A helical minibinder against a mycobacterial DoxX family protein

An arginine, set in a run of nonpolar residues, stood out on the largely helical surface of the target, a DoxX family membrane protein from Mycobacteriales. The binder was a 79-residue miniprotein with two helices joined by a loop. All structures and binding outcomes described here came from computation, not measurement.

Target: MLSRLSPRQLARALAGMLLTIGTLHFVAPKPFDEIIPEEIPADPRMLTYASGVAEVALGVGLLVPATRKPSAALAAALFVAVYPANINMVRLWWHKPAIYKAIALGRLPLQFPMIAAAIKVFRAS

Starting binder: DDDDEIFVVVKAFLAFVFYNVAVVGSDSDDDDDGDDDSRFVLLLTLVLLFDFLFVLLMVLDRRERRRRRRRRRRRRRRR

The two are predicted to dock like this:
Amino acid sequence: MLSRLSPRQLARALAGMLLTIGTLHFVAPKPFDEIIPEEIPADPRMLTYASGVAEVALGVGLLVPATRKPSAALAAALFVAVYPANINMVRLWWHKPAIYKAIALGRLPLQFPMIAAAIKVFRAS
Amino acid sequence: DDDDEIFVVVKAFLAFVFYNVAVVGSDSDDDDDGDDDSRFVLLLTLVLLFDFLFVLLMVLDRRERRRRRRRRRRRRRRR
Repeated sequence: MLSRLSPRQLARALAGMLLTIGTLHFVAPKPFDEIIPEEIPADPRMLTYASGVAEVALGVGLLVPATRKPSAALAAALFVAVYPANINMVRLWWHKPAIYKAIALGRLPLQFPMIAAAIKVFRAS
Repeated sequence: DDDDEIFVVVKAFLAFVFYNVAVVGSDSDDDDDGDDDSRFVLLLTLVLLFDFLFVLLMVLDRRERRRRRRRRRRRRRRR
């Protein structure tokens, strides 16, 4: 049997993802601004920066054993909360070349395993 | 400017790929795949690849729109 990844290793992978994506929100915020649904009555730039801060903070929290459990729970909630923006991306990119649509459509189903991974870390911490 | 954004995005993606290899490689044994935890790490890498492609395409699209506007302004001034 392959040595199972410890919950610690899964938490480190999630942390790496959150730190990377969160940092991208500050380096290149405009792509993230553009996919936020207009139905949300908040400034898109503020939402982008707020989610970036949250993602970085949760990534750090997953690396620290003392905060790993609550960080995993909040990460799962964050993944659920951003799903409408991913759906909106499909709507916005409908008229773009096929590569844009393929990326948007391929990203939607990946959200559910991400949530499952965060819940797994939460339960094991 | 825009070239710097692309370079940062590519470097961040490569850094994350190497980070994930290190996290997975710190497992003592590399036997067979099939573990659910290994699948989640591979899945997270795939998710990040999609997110990086999204950001890259948006930055490139923005660069092209900016270049078109500059060319139109220069043509109008030449007339």

Each step made substitutions in the best binder so far, called the reference, and was compared with it. The starting binder had no reliable pose, so its residues had no assignable contacts.

Step 1 made Val9Ala and Val23Ile in the first helix and Leu53Asn in the second. Computed binding went down, and the start remained the reference. No trustworthy pose emerged to explain the decline.

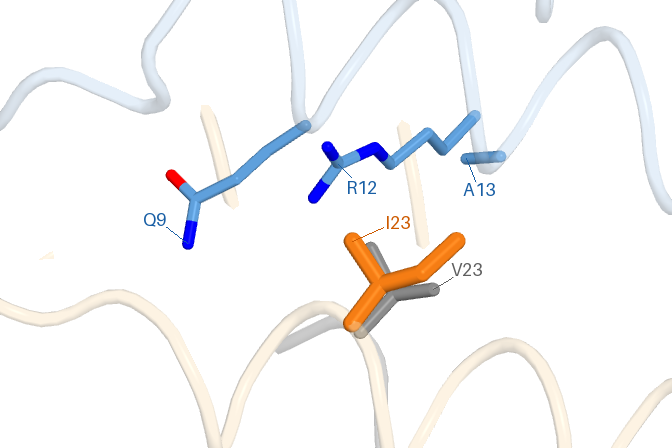
Val23Ile near target Gln9, Arg12 and Ala13, with the old side chain gray, the new one orange and target residues blue. Dashes in these pictures mark polar contacts in a single prediction; a bond that most other predictions lack is treated as absent in the text.

Step 2 put Phe54Trp and Met58Phe into the second helix. Predicted binding held about level, and neither was kept. The model did place Trp54 against target Pro31, Phe32, Ile35, Met89 and Trp93, and Phe58 against target Lys30, Pro31 and Glu34, so large rings could apparently fit there without an evident benefit.

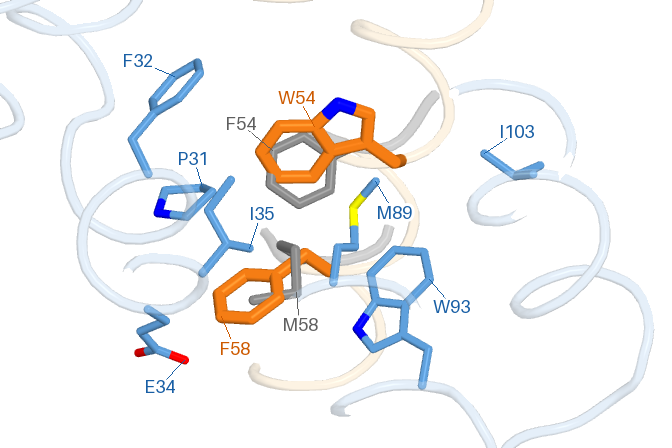
Phe54Trp and Met58Phe with target Pro31, Glu34, Met89 and Trp93.

Step 3 combined Asp30Pro in the loop with Val41Phe and Leu57Ala in the second helix. The result was neither a better nor a poorer predicted binder. Its placement stayed uncertain, and the reference stood.

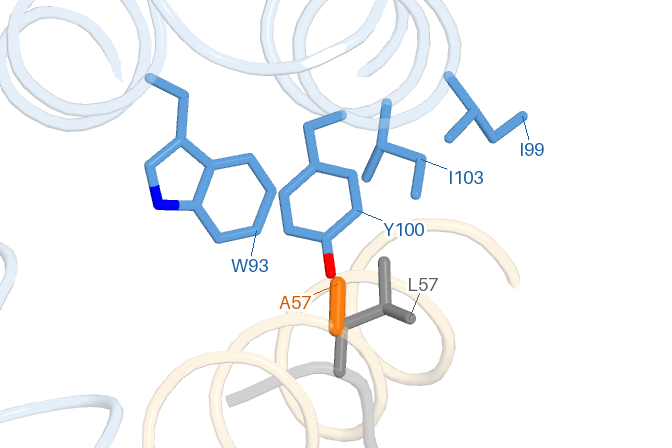
Leu57Ala beside target Trp93, Ile99, Tyr100 and Ile103.

Step 4 tried Ala12Ser in the first helix with Phe54Val and Leu57Arg in the second. This was a poorer predicted binder and was dropped. All three reduced nonpolar surface, but without a dependable pose that explanation remained a guess.

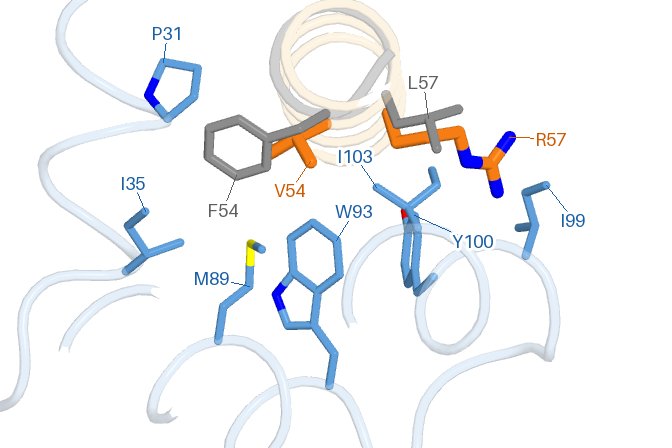
Phe54Val and Leu57Arg near target Met89, Trp93 and Tyr100.

Step 5 brought Asp32Asn to the loop and Leu53Trp and Val55Pro to the second helix. Computed binding fell, leaving the reference unchanged. The pose was again unresolved, though proline, lacking a backbone NH, may have disturbed the helix.

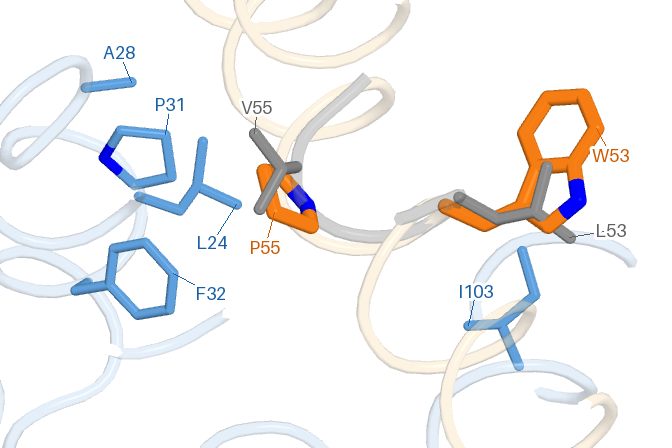
Val55Pro and Leu53Trp near target Pro31, Phe32 and Ile103.

Step 6 paired Phe16Tyr in the first helix with Ser28Asp in the loop. Computed binding went up, and this became the reference. In a now credible pose, Tyr16 hydrogen-bonded to the backbone of target Ala13 and lay against Gly16 and Met17, while Asp28 formed a salt bridge with target Arg8. Either polar contact could have helped fix the binder's position.

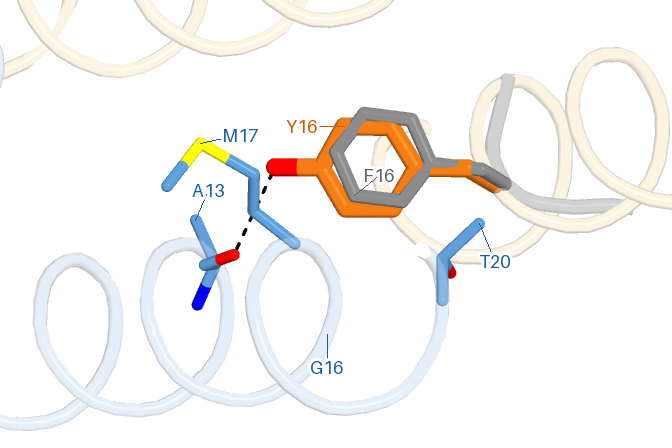
Phe16Tyr with target Ala13, Gly16, Met17 and Thr20.

Step 7 made Val24Leu, at a first-helix residue that grazed target Gln9, plus Asp31Pro and Asp33Glu, at loop residues with no lasting contact. Predicted binding was essentially unchanged, so the reference stayed. Leu24 still only grazed Gln9, Pro31 stayed clear, Glu33 brushed target Leu2, and binder Asp35 left target Arg4. These positions probably contributed little in this pose.

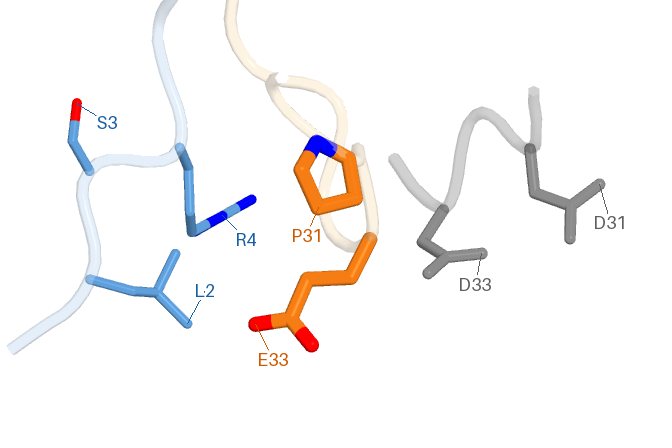
Asp33Glu and Asp31Pro near target Leu2, Ser3 and Arg4.

Step 8 made Leu48Tyr, Asp51Asn and Leu57Met in the second helix. Leu48 had rested on target Thr20 and Ile21, Asp51 had touched target Ile21 and formed a salt bridge with Arg107, and Leu57 had met target Trp93, Tyr100 and Ile103. The variant was a poorer predicted binder and was discarded. It no longer settled into a clear pose. Neutralizing the arginine's partner was a plausible cause, as was altering either leucine.

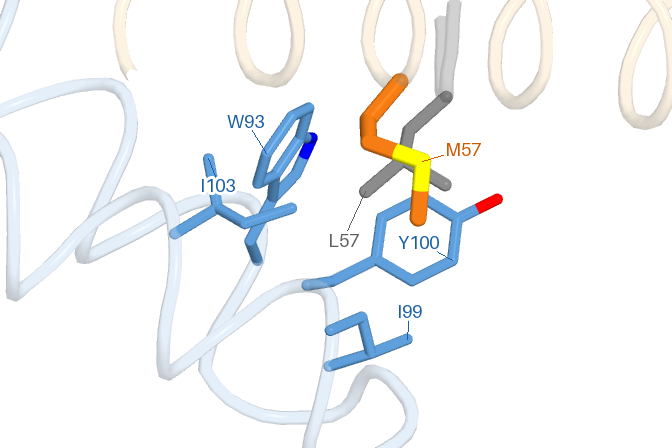
Leu57Met among target Trp93, Ile99, Tyr100 and Ile103.

Step 9 tested Asp51Trp, again at the partner of target Arg107, with Arg62Thr, farther along the helix where the arginine lay against the like-charged target Lys30. Computed binding dropped sharply, and both were rejected. The pose was lost here too. Both replacements of Asp51 had removed its charge, suggesting that the salt bridge mattered, though neither was tested alone.

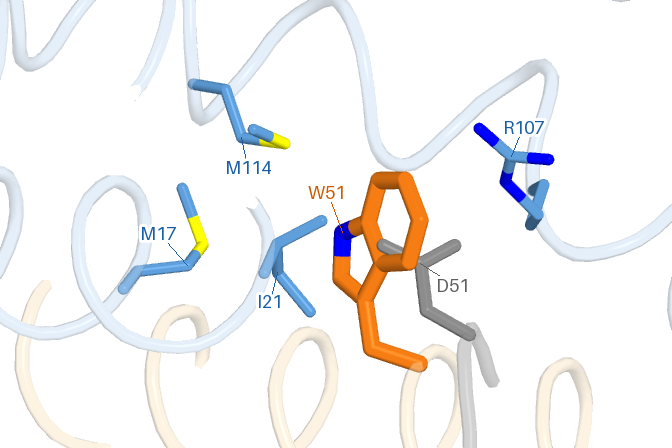
Asp51Trp with target Met17, Ile21, Arg107 and Met114.

Step 10 introduced Leu43Met and Leu46Phe, where the second-helix leucines touched target Pro113 and Leu110, respectively. Computed binding barely moved, and the leucines were retained. Met43 preserved its contact, while Phe46 only skimmed Leu110. This patch seemed tolerant of different nonpolar shapes.

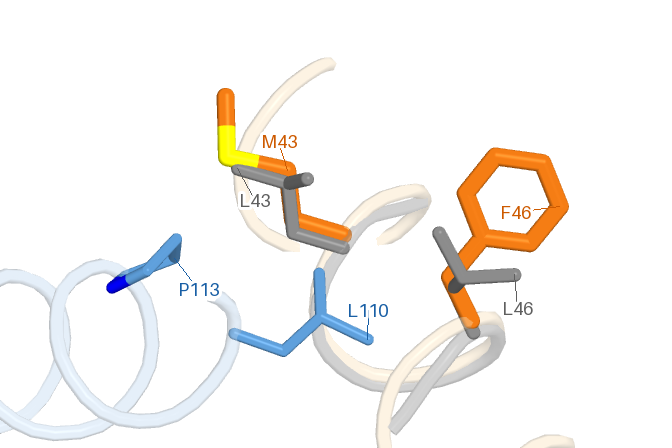
Leu43Met and Leu46Phe beside target Leu110 and Pro113.

Step 11 made Asp33Ala, at a loop residue without a steady partner, and Asp36Glu, at a second-helix residue that brushed target Lys120. A better predicted binder resulted and took over as the reference. Ala33 had no steady partner either, and Glu36 just reached target Arg4. Binder Asp51 lost its packing against target Arg107, as did binder Val55 against target Phe32. These contacts did not explain the gain.

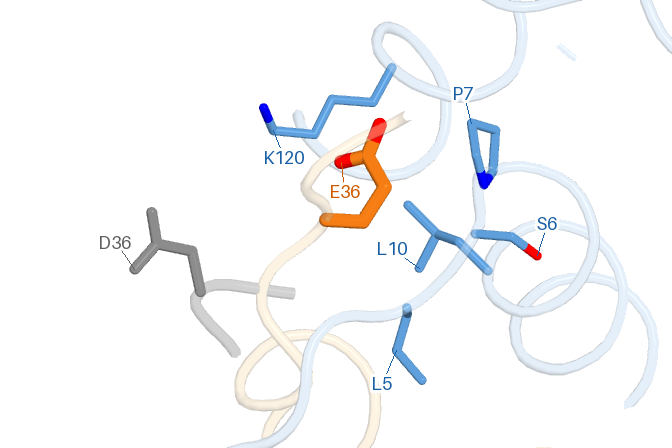
Asp36Glu near target Leu5, Pro7 and Lys120, with the earlier binder overlaid on the new pose.

Step 12 made Gly34Thr, Asp35Glu and Phe40Leu around the start of the second helix. Gly34 had grazed target Leu5, Asp35 had touched target Arg4, and Phe40 had covered target Leu10, Ala116, Ala117 and Lys120. Computed binding rose, and all three entered the reference. Thr34 made a backbone-to-backbone hydrogen bond with target Leu5 and another hydrogen bond to Lys120. Glu35 skimmed target Met1, Leu2 and Arg4, and Leu40 sat on target Leu10, Pro113 and Ala117. Binder Asp37 gained contact with target Leu10 and Lys120, and binder Tyr16 with target Ala13. The smaller leucine may have made room for polar partners around the lysine.

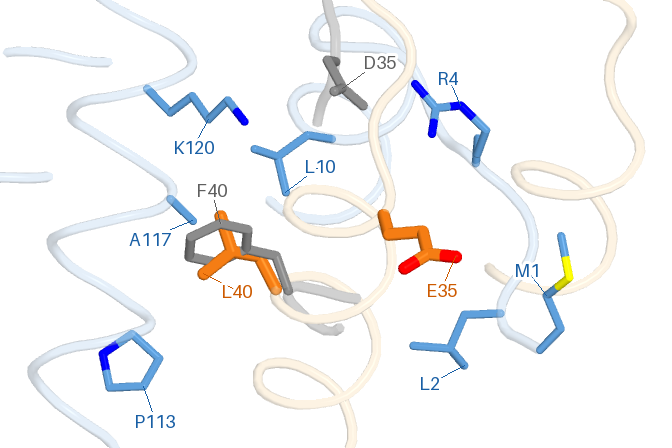
Phe40Leu and Asp35Glu with target Arg4, Leu10, Pro113 and Ala117.

Step 13 tried Glu5Leu, where the first helix touched target Lys30 and Pro31, and Leu40Tyr, at the contact with target Leu10, Pro113 and Ala117. Predicted binding went down, and the reference was kept. Leu5 moved to target Ala28, and Tyr40 took up the earlier phenylalanine's contacts. Binder Val8, Ala12 and Tyr16 each lost packing, while binder Phe52 and Phe54 gained some. The ring may have shifted the binder, or the acid near Lys30 may have been missed.

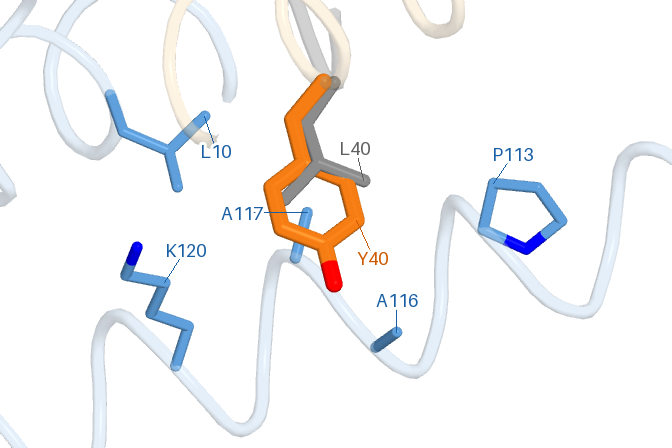
Leu40Tyr with target Leu10, Pro113, Ala116, Ala117 and Lys120.

Step 14 combined Asp30Asn, at a loop contact with target Ser6, and Asp61Arg, at a second-helix residue that touched target Tyr100 and formed a salt bridge with Lys96. This made a poorer predicted binder, which was set aside. Asn30 hardly reached Ser6, and Arg61 put a positive charge against Lys96. Packing shifted along the second helix as well, but trading attraction for repulsion was the likeliest cause.

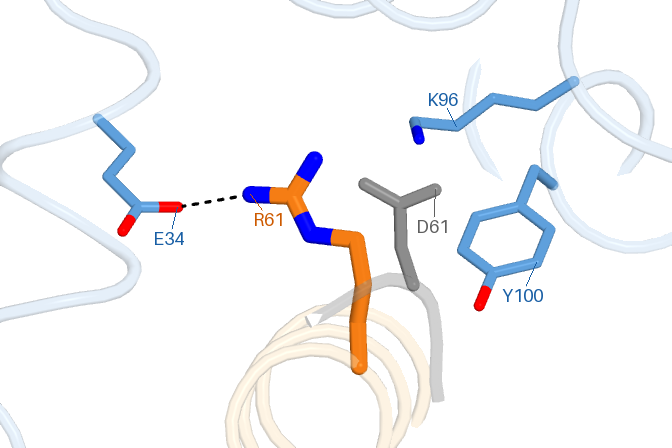
Asp61Arg near target Glu34, Lys96 and Tyr100.

Step 15 made Val21Ala in the first helix and Arg39Phe and Arg78Gln in the second. Of the old residues only Arg39 reached the target, brushing Leu2. Computed binding improved, giving a new reference. Phe39 packed against target Leu2, while Ala21 and Gln78 made no steady contact. A ring suits a leucine better than a charged side chain does, so Phe39 probably helped, although it was not isolated.

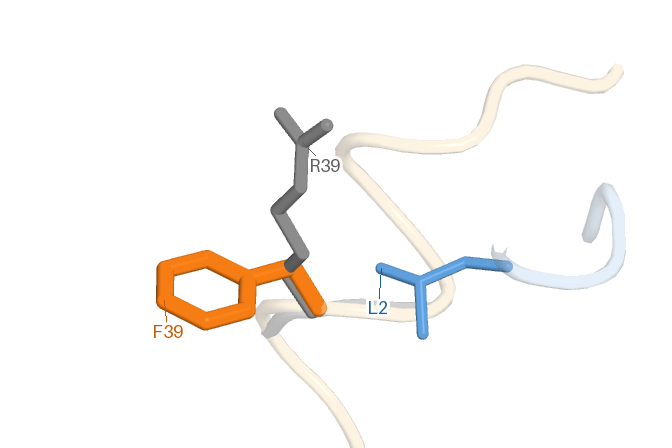
Arg39Phe beside target Leu2.

Step 16 paired Glu5Gln, where the glutamate lightly touched target Ala28, Lys30 and Pro31, with Val55Leu, where the valine lay on target Pro31. The design was a poorer predicted binder and was not adopted. Gln5 settled on target Ala28, and Leu55 reached target Phe32 as well as Pro31. Binder Leu40, Leu48 and Leu57 each lost a contact, while binder Leu44 and Asp51 each gained one. Extra bulk may have nudged the helix, or, as in step 13, losing the charge of Glu5 may have mattered.

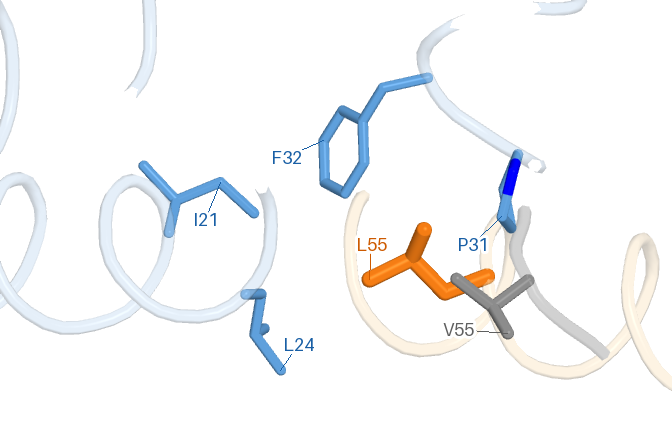
Val55Leu with target Ile21, Leu24, Pro31 and Phe32.

The best design was that of step 15, a far better predicted binder than the start, with a confidently modelled interface. It carried the substitutions of steps 6, 11, 12 and 15.

Final binder: DDDDEIFVVVKAFLAYVFYNAAVVGSDDDDDDATEEDSFLVLLLTLVLLFDFLFVLLMVLDRRERRRRRRRRRRRRRQR

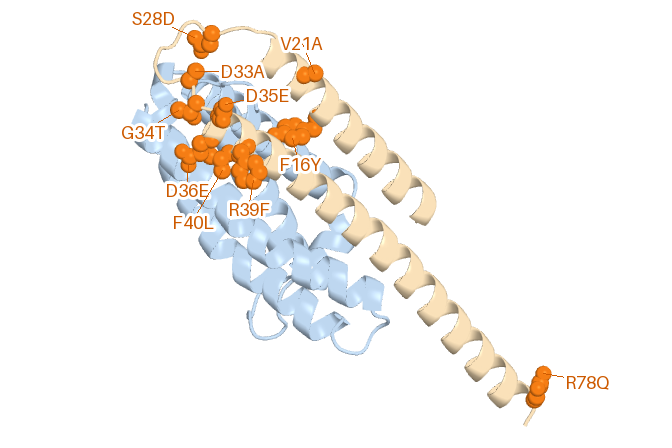
The final complex, with the target pale blue, the binder pale orange and side chains differing from the start as orange spheres.

The predictions favored a long nonpolar helical face with matched charges along it. Binder Leu40, Leu44, Val47 and Leu48 covered the target surface around Leu10, Met17 and Met114, while binder Phe50, Phe54, Leu57 and Met58 covered that around Trp93 and Ile103. Acids at binder positions 28, 51 and 61 met target Arg8, Arg107 and Lys96, and those at 36 and 37 met target Lys120. Binder Arg62 and Arg65 paired with target Glu34.

The favored design also had hydrogen-bonding tyrosines at binder positions 16 and 19, threonine at 34 and an aromatic ring at 39. Since substitutions always came in groups, the cautions were tentative: the predictions argued against removing the acid at binder position 5 or 51, a positive charge at 61, an aromatic ring at 40, and proline or extra bulk at 55.